The target is a bacterial protein with a Cro/C1-type helix-turn-helix DNA-binding domain, and the binder is an antibody Fv.

Target sequence: MMSEKIRLVLAKKDKSKAWLADQLGWSTSNLYNKFKRDNFSEKELVEIAKVLDCKFEANFVLNDSGEKF

Starting Fv: VH: QVQLVQSGAEVKKPGASVKVSCKASGYSLTRYGISWVRQAPGQGLEWMGWISALLRRANYAQKLQGRVTMTTDTSTSTAYMELRSLRSDDTAVYYCARLDFSGGIGYALWGRGTLVTVSS VL: DIQMTQSPSSVSASVGDRVTITCRASQGVRNVLAWYQQKPGKAPKLLIYAASSLQSGVPSRFSGSGSGTDFTLTISSLQPEDFATYYCQQLFDLPTTFGGGTKVEIK

The predicted pose of the binder on its target:
């Protein structure tokens, strides 16, 4: 779950969810709802990663060939 | 030392535009978003919007949508707020502000303010 | 928008008095609330963040309490330099909004 990974990074950096919301230009309530529902979009995850000074990576890996996209 | 340095006072006529600058000194402008807050004479504080140089994105108060533009120039470490189609009730002190480095929730760092007077 | 209602609008007090200022939010804001002091001609100064956390460099006579909708700023023993206007701000929802202010006057 991406919510849990984001929580771990926030804890590592000693930052609150409210801080993250401000850095994203989100309301704190919106971010709390995103955490509750675990419904972050890829675009949101890219922005979260920038704010947290992280890389975000995601791939489709084909089962028949191992090819990554 | 960490500070936000704002441009000087301005006098404008109704219908004109004003562009206020806010230079981030002692830290990287890309590390924190900048909020703009204004205060009319003898009145309380009103949030105008927020901009992130890192995310290249701004959010504006609905009341000001269409009249305000916020930009940044990372080469000069400066945020800008432009307010167009000025009216007399836009007379105010305009502040830039941001959160503390510690991740505390509140604007710990403020510019000294820029007085914009709109008079006919 | 979340409205922040401060009371009283002004208070007249003597040096050494205990001063209490309240702030009520029209909706719950958890603990995402800040208090500011503003003196004439100056920018606001952050006193309290997260409802009850004292900002670095702020005297311990200032304290904040509350959560949800009802918040309090207390000055335990008023000093001459505390003559100012005080504002609360909710940072829970956008637009972030400020209370109307409480002017503290030295009697």
């Amino acid at each position: 779950m991406m919510s849990e990974k984001i929580r771990l990074v926030l804890a590592k950096k000693d930052k609150s969810k409210a801080w993250l919301a401000d850095q994203l230009g989100w309301s704190t309530s919106n971010l709390y709802n995103k955490f509750k529902r675990d419904n972050f979009s890829e675009k949101e995850l890219v922005e979260i990663a920038k704010v947290l000074d992280c890389k975000f990576e995601a791939n489709f890996v084909l089962n028949d060939s191992g090819e990554k996209f | 030392q960490v500070q936000l340095v704002q441009s000087g006072a301005e006098v404008k006529k109704p219908g004109a535009s004003v562009k206020v600058s806010c230079k981030a000194s002692g830290y990287s402008l890309t590390r924190y978003g900048i909020s703009w807050v204004r205060q009319a004479p003898g009145q309380g504080l009103e949030w105008m919007g927020w901009i992130s140089a890192l995310l290249r994105r701004a959010n504006y108060a609905q009341k000001l949508q269409g009249r305000v533009t916020m930009t940044t120039d990372t080469s000069t470490s400066t945020a800008y707020m432009e307010l167009r189609s000025l009216r007399s009730d836009d007379t105010a002190v305009y502040y830039c502000a941001r959160l503390d480095f510690s991740g505390g929730i509140g604007y710990a760092l403020w510019g000294r303010g820029t007085l914009v007077t709109v008079s006919s | 928008d979340i409205q922040m209602t401060q009371s009283p609008s002004s208070v007249s007090a003597s040096v050494g008095d205990r001063v209490t200022i309240t702030c009520r939010a029209s909706q719950g804001v958890r603990n995402v609330l800040a208090w500011y002091q503003q003196k004439p001609g100056k920018a606001p100064k952050l006193l309290i963040y997260a409802a009850s956390s004292l900002q670095s460099g702020v005297p311990s006579r200032f304290s904040g309490s509350g959560s949800g909708t009802d918040f309090t700023l207390t000055i335990s023993s008023l000093q001459p330099e505390d003559f100012a206007t005080y504002y609360c701000q909710q940072l829970f929802d956008l637009p972030t909004t400020f209370g109307g202010g409480t002017k503290v006057e030295i009697k």

The site runs from target K15 to Y32, across helices and loops, and takes in E47, K50 and V51 on a later helix. Numbering is sequential along each chain. Binder residues are marked VH or VL, and unmarked residues belong to the target. Every structure and binding effect here comes from computation, with none measured by experiment. Each mutant is built on and compared with the parent, the best design so far.

## Mutant 1

According to the prediction, VH L54G/F101N/S102L makes the binder far worse at holding the target. In the parent, VH L54 in CDR-H2 lies against K50 and V51, while in CDR-H3 the VH F101 backbone hydrogen-bonds to K15 and VH S102 grazes it. The mutant has no reliable pose, so the loss of leucine's nonpolar surface is only a possible cause.

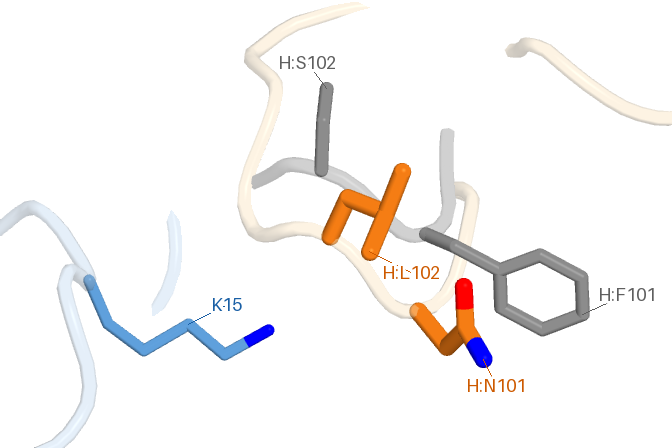
VH F101N/S102L near target K15, with old side chains gray, new ones orange and target residues blue. In every panel, a dashed line is a polar contact in that particular model; the text counts only contacts that most of the models share.

## Mutant 2

VH Y32Q/VL F92W improves predicted affinity. In CDR-H1, the tyrosine only brushes Q23, whereas the flexible, polar glutamine hydrogen-bonds to D22 and Q23. In CDR-L3, VL W92 keeps the phenylalanine's backbone bonds to T28 and S29 and its packing on those residues and Y32. VH L99 also gains contact with W19. Either replacement could be responsible, and both pass into the new parent.

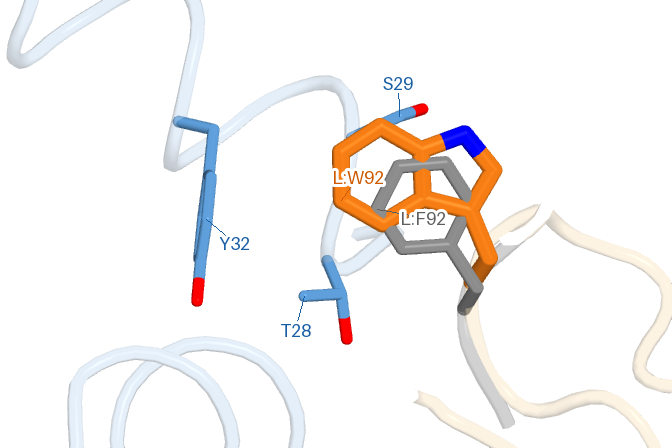
VL F92W beside target T28, S29 and Y32.

## Mutant 3

It would seem from the model that VH S52N/N59A leaves affinity lower. In CDR-H2, VH N52 turns serine's faint contact with Q23 into a hydrogen bond to its backbone. Alanine, however, cannot supply the bond from VH N59 to the G25 backbone, and VH L54 loses its packing on V51. The losses apparently outweigh the gain.

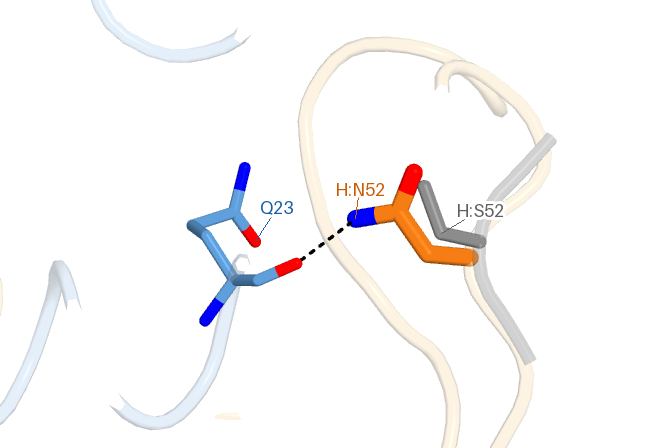
VH S52N beside target Q23.

## Mutant 4

In the modelled complex, VH W50R/VL W92H binds less favorably than the parent. VH W50 in CDR-H2 bonds to the D22 backbone and covers Q23, L24 and G25. Arginine makes a salt bridge with D22 but packs only on G25. VL H92 keeps its backbone bonds yet no longer packs on T28 or Y32. Although VH S52 gains a bond to the Q23 backbone, the new polar contacts seem a poor trade for broad aromatic surfaces.

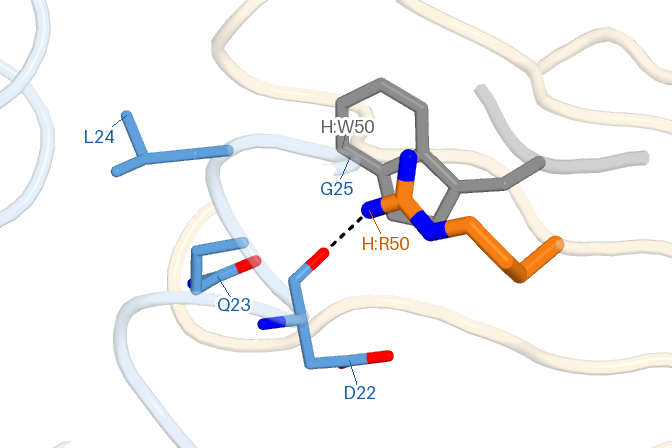
VH W50R with target D22, Q23, L24 and G25.

## Mutant 5

For VH L54Q/G103I, we'd expect binding to be much weaker than the parent's. The leucine against K50 and V51 becomes polar, and the CDR-H3 glycine whose backbone bonds to S16 becomes bulky and branched. Either could disturb the fit, but no dependable pose emerges to tell us.

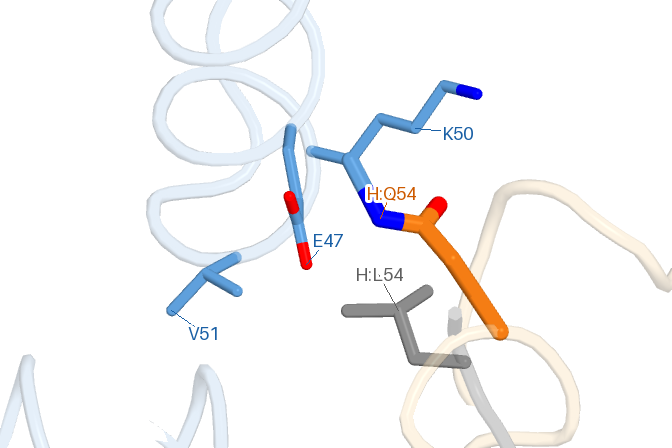
VH L54Q near target E47, K50 and V51.

## Mutant 6

The prediction has VH S52Y/L99S/VL R30K holding the target far less well. In the parent, VH S52 just reaches Q23, VH L99 in CDR-H3 rests on W19 and D22, and VL R30 in CDR-L1 lies against Y32. A tyrosine may be too large for the serine's place, though without a trustworthy pose no single replacement can be blamed.

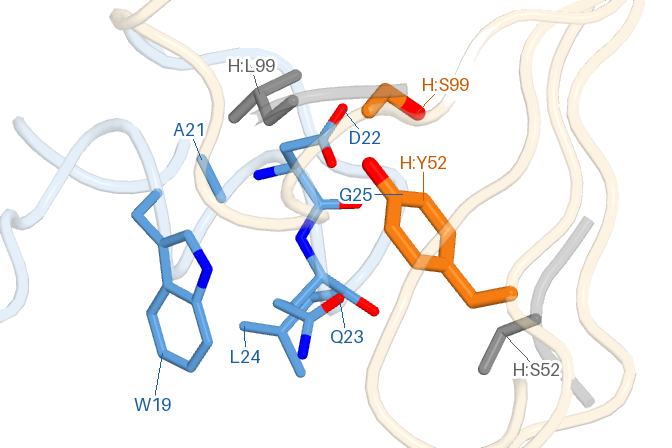
VH L99S/S52Y laid onto the parent's pose, near target W19, D22, Q23 and L24.

## Mutant 7

VH L54M/L55Y sharply weakens predicted affinity. Both parent leucines contact K50 and V51, and VH L55 also reaches L24 and E47. The replacements keep much of that hydrophobic character, yet the complex cannot be modelled with confidence. Shape may therefore matter here as well as hydrophobicity.

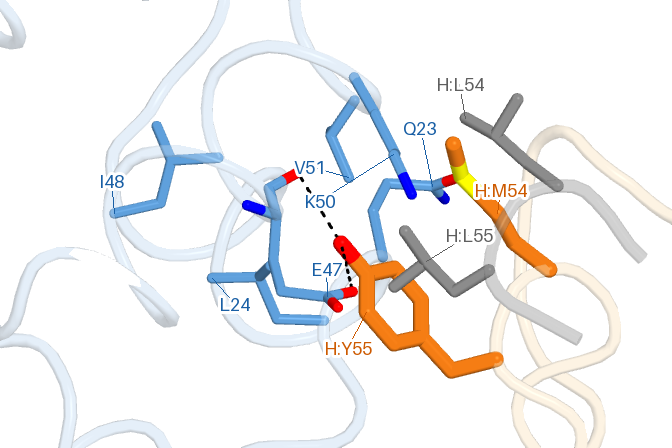
VH L55Y/L54M near target L24, E47, K50 and V51.

## Mutant 8

VH R57W/N59H/VL W92Y appears to leave computed affinity much lower. It removes VH R57, a CDR-H2 residue that forms a salt bridge with E47 and bonds to the L24 backbone. It also alters the side chains that bond to G25 and cover T28, S29 and Y32. The resulting pose is too uncertain to read, though tryptophan clearly cannot supply arginine's charge.

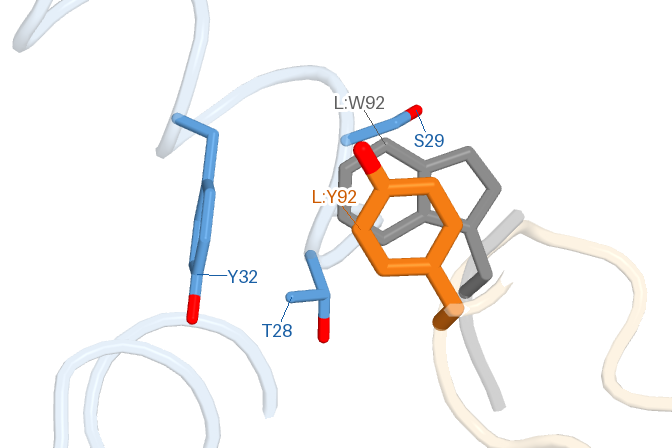
VL W92Y near target T28, S29 and Y32.

## Mutant 9

Modelled with the target, VL W92N/L94S binds less favorably than the parent. VL N92 keeps the backbone bonds but none of the tryptophan's packing. VL L94 lies against W26 and S27, whereas serine merely skims S27. Also lost are the bonds from VH W50 to D22 and from VL L91 to T28, and the contact of VH L99 with W19. Large CDR-L3 side chains plausibly help seat the whole Fv.

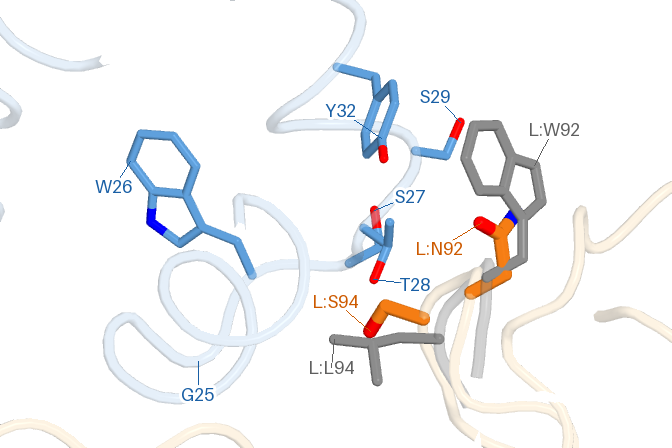
VL W92N/L94S along target W26, S27, T28, S29 and Y32.

## Mutant 10

We'd expect VH Q32Y/VL D93E to bind more weakly than the parent. The restored tyrosine only grazes W19 and Q23, giving up glutamine's bonds to D22 and Q23. In CDR-L3, VL D93 bonds to S27 and S29, which the longer glutamate hardly contacts. Both positions lose hydrogen bonds, so we cannot divide the cost between them.

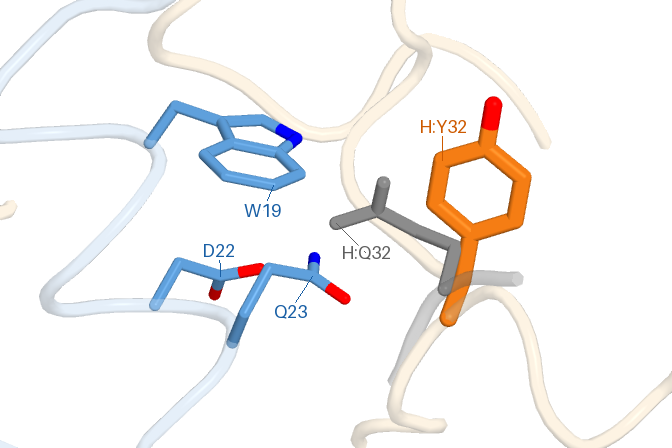
VH Q32Y near target W19, D22 and Q23.

## Mutant 11

According to the prediction, VH G33P/L99S/VL D93E makes the binder better at holding the target. In CDR-H1, proline swaps glycine's backbone bond to Q23 for packing on it, while VH W50 loses its own packing there. VH S99 trades leucine's contact with W19 and D22 for a hydrogen bond to D22, whose carboxylate suits a hydroxyl partner. VL E93 again gives up the bonds to S27 and S29, so the gain probably comes from VH.

All three replacements enter the new parent. Two of them also appear in mutants 6 and 10, a reminder that a mutant's result is no verdict on each of its parts.

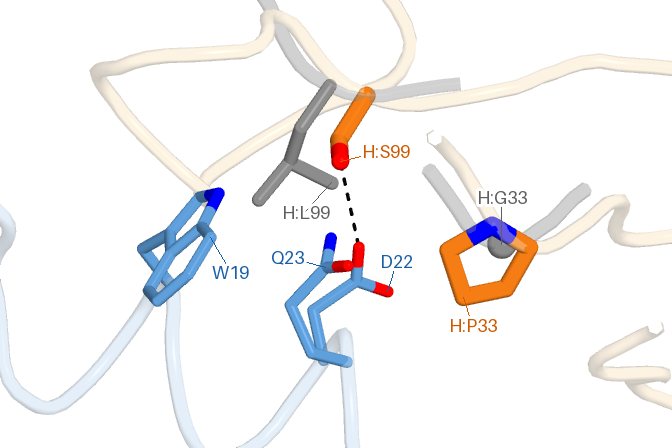
VH L99S/G33P with target W19, D22 and Q23.

## Mutant 12

VH R57N/G103H weakens predicted affinity. The short, neutral VH N57 makes no lasting contact, losing arginine's links to E47 and L24. VH H103 preserves glycine's backbone bond to S16, which makes the missing arginine the likelier cause.

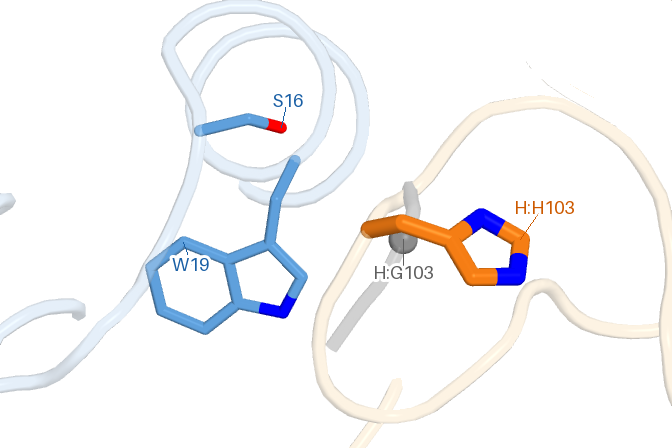
VH G103H near target S16 and W19.

## Mutant 13

It would seem that VH F101P/VL V32F leaves modelled affinity higher. VH P101 keeps the backbone bond to K15 and may stiffen CDR-H3. In CDR-L1, valine reaches only T28, while the larger phenylalanine spans A18, T28 and Y32. That broader packing is an appealing explanation, although neither replacement is tested alone. This mutant becomes the parent.

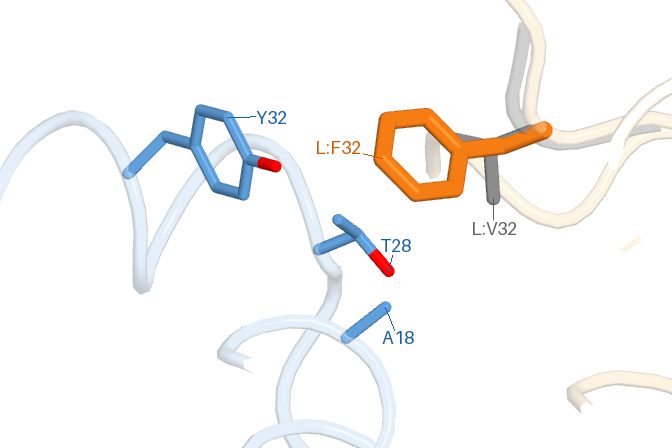
VL V32F against target A18, T28 and Y32.

## Mutant 14

In the computed complex, VH R31K/S102R binds about as favorably as the parent. VH position 31 in CDR-H1 only brushes Q23, before and after, and the same holds for VH position 102 and K15. Both seem peripheral, and the parent is kept.

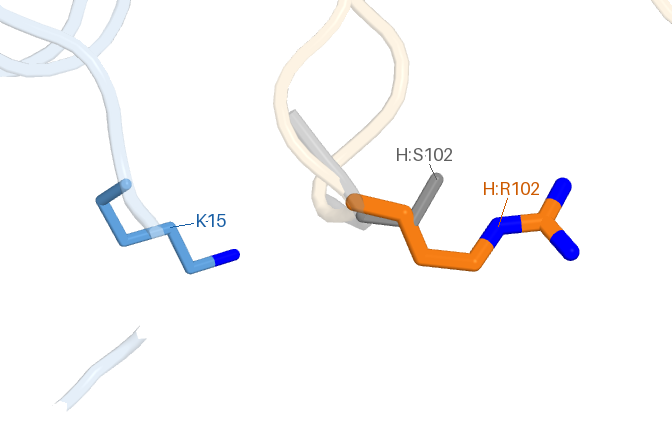
VH S102R near target K15.

## Mutant 15

For VH S99D/I105R/VL L91T, we'd expect weaker binding than the parent's. VH D99 replaces serine's bond to D22 with a negative charge pressed against it, which is likely repulsive. In CDR-H3, VH I105 packs on A18, but arginine finds no stable partner. VL T91 keeps leucine's backbone bond to T28, and a new backbone bond from VH P101 to W19 apparently fails to compensate.

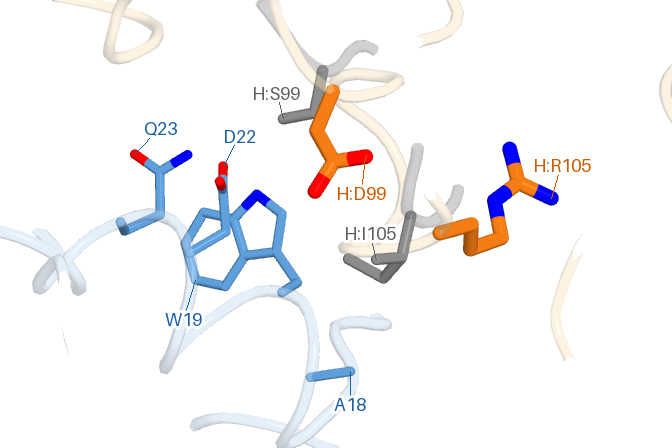
VH S99D/I105R with target A18, W19, D22 and Q23.

## Mutant 16

By the prediction, VH P33S/S99H leaves the binder worse at holding the target. VH S33 exchanges proline's packing on Q23 for bonds to D22, and VH H99 keeps serine's bond to D22 while adding packing. The neighbors shift, however: VH Q32 loses its bond to Q23, and VH W50 loses D22 and L24 while gaining W26. New backbone bonds link VH R31 to Q23 and VL W92 to S29. This mixed picture does not clearly explain the decline.

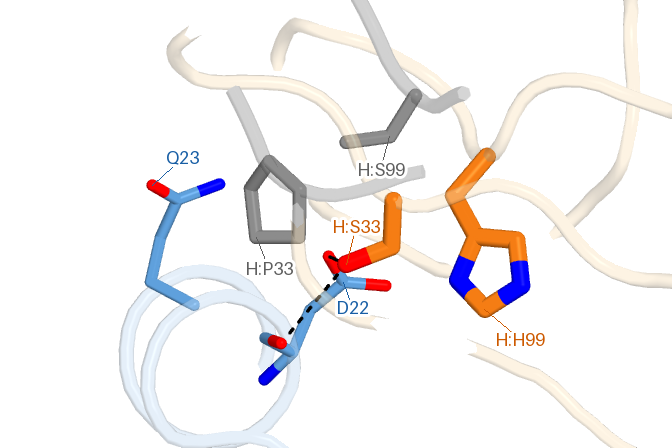
VH P33S/S99H beside target D22 and Q23.

## The final design

Mutant 13 is the best overall and is predicted to bind far better than the starting Fv, with a confidently modelled interface. It carries VH Y32Q/G33P/L99S/F101P and VL V32F/F92W/D93E.

Final Fv: VH: QVQLVQSGAEVKKPGASVKVSCKASGYSLTRQPISWVRQAPGQGLEWMGWISALLRRANYAQKLQGRVTMTTDTSTSTAYMELRSLRSDDTAVYYCARSDPSGGIGYALWGRGTLVTVSS VL: DIQMTQSPSSVSASVGDRVTITCRASQGVRNFLAWYQQKPGKAPKLLIYAASSLQSGVPSRFSGSGSGTDFTLTISSLQPEDFATYYCQQLWELPTTFGGGTKVEIK

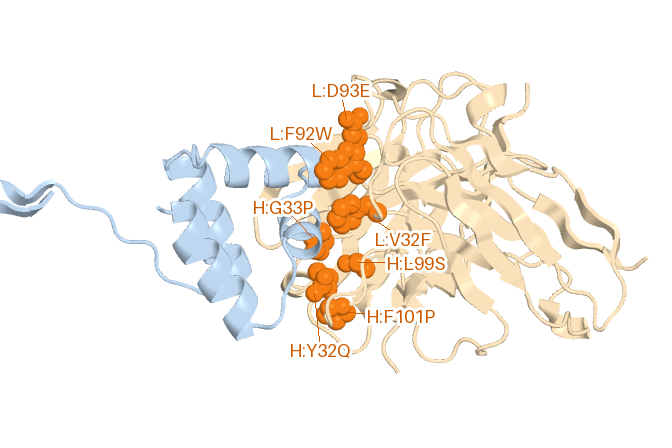
The whole final complex, with the target pale blue, the binder pale orange and side chains that differ from the start as orange spheres.

## What the target wants

Around D22 and Q23, the predictions favor neutral hydrogen-bonding side chains, glutamine at VH 32 and serine at VH 99, with proline at VH 33 against Q23. Along L24 and G25, they favor the broad ring of VH W50, with VH R57 and VH N59 bonding to the target backbone and the arginine also pairing with E47. Leucines at VH 54 and 55 suit the patch around V51.

At T28, S29 and Y32, the models prefer large aromatics at VL 32 and 92, flanked by VL R30 on Y32 and VL L94 on W26 and S27. VH I105 covers A18. VH 101 and VL 91 bond through their backbones, and those bonds can survive a change of side chain.

The predictions argue against a negative charge facing D22, losing the positive charge opposite E47, reshaping the CDR-H2 leucines, or trading wide packing for small polar groups in CDR-L3. Because every mutant combines replacements, each single-position preference remains an inference.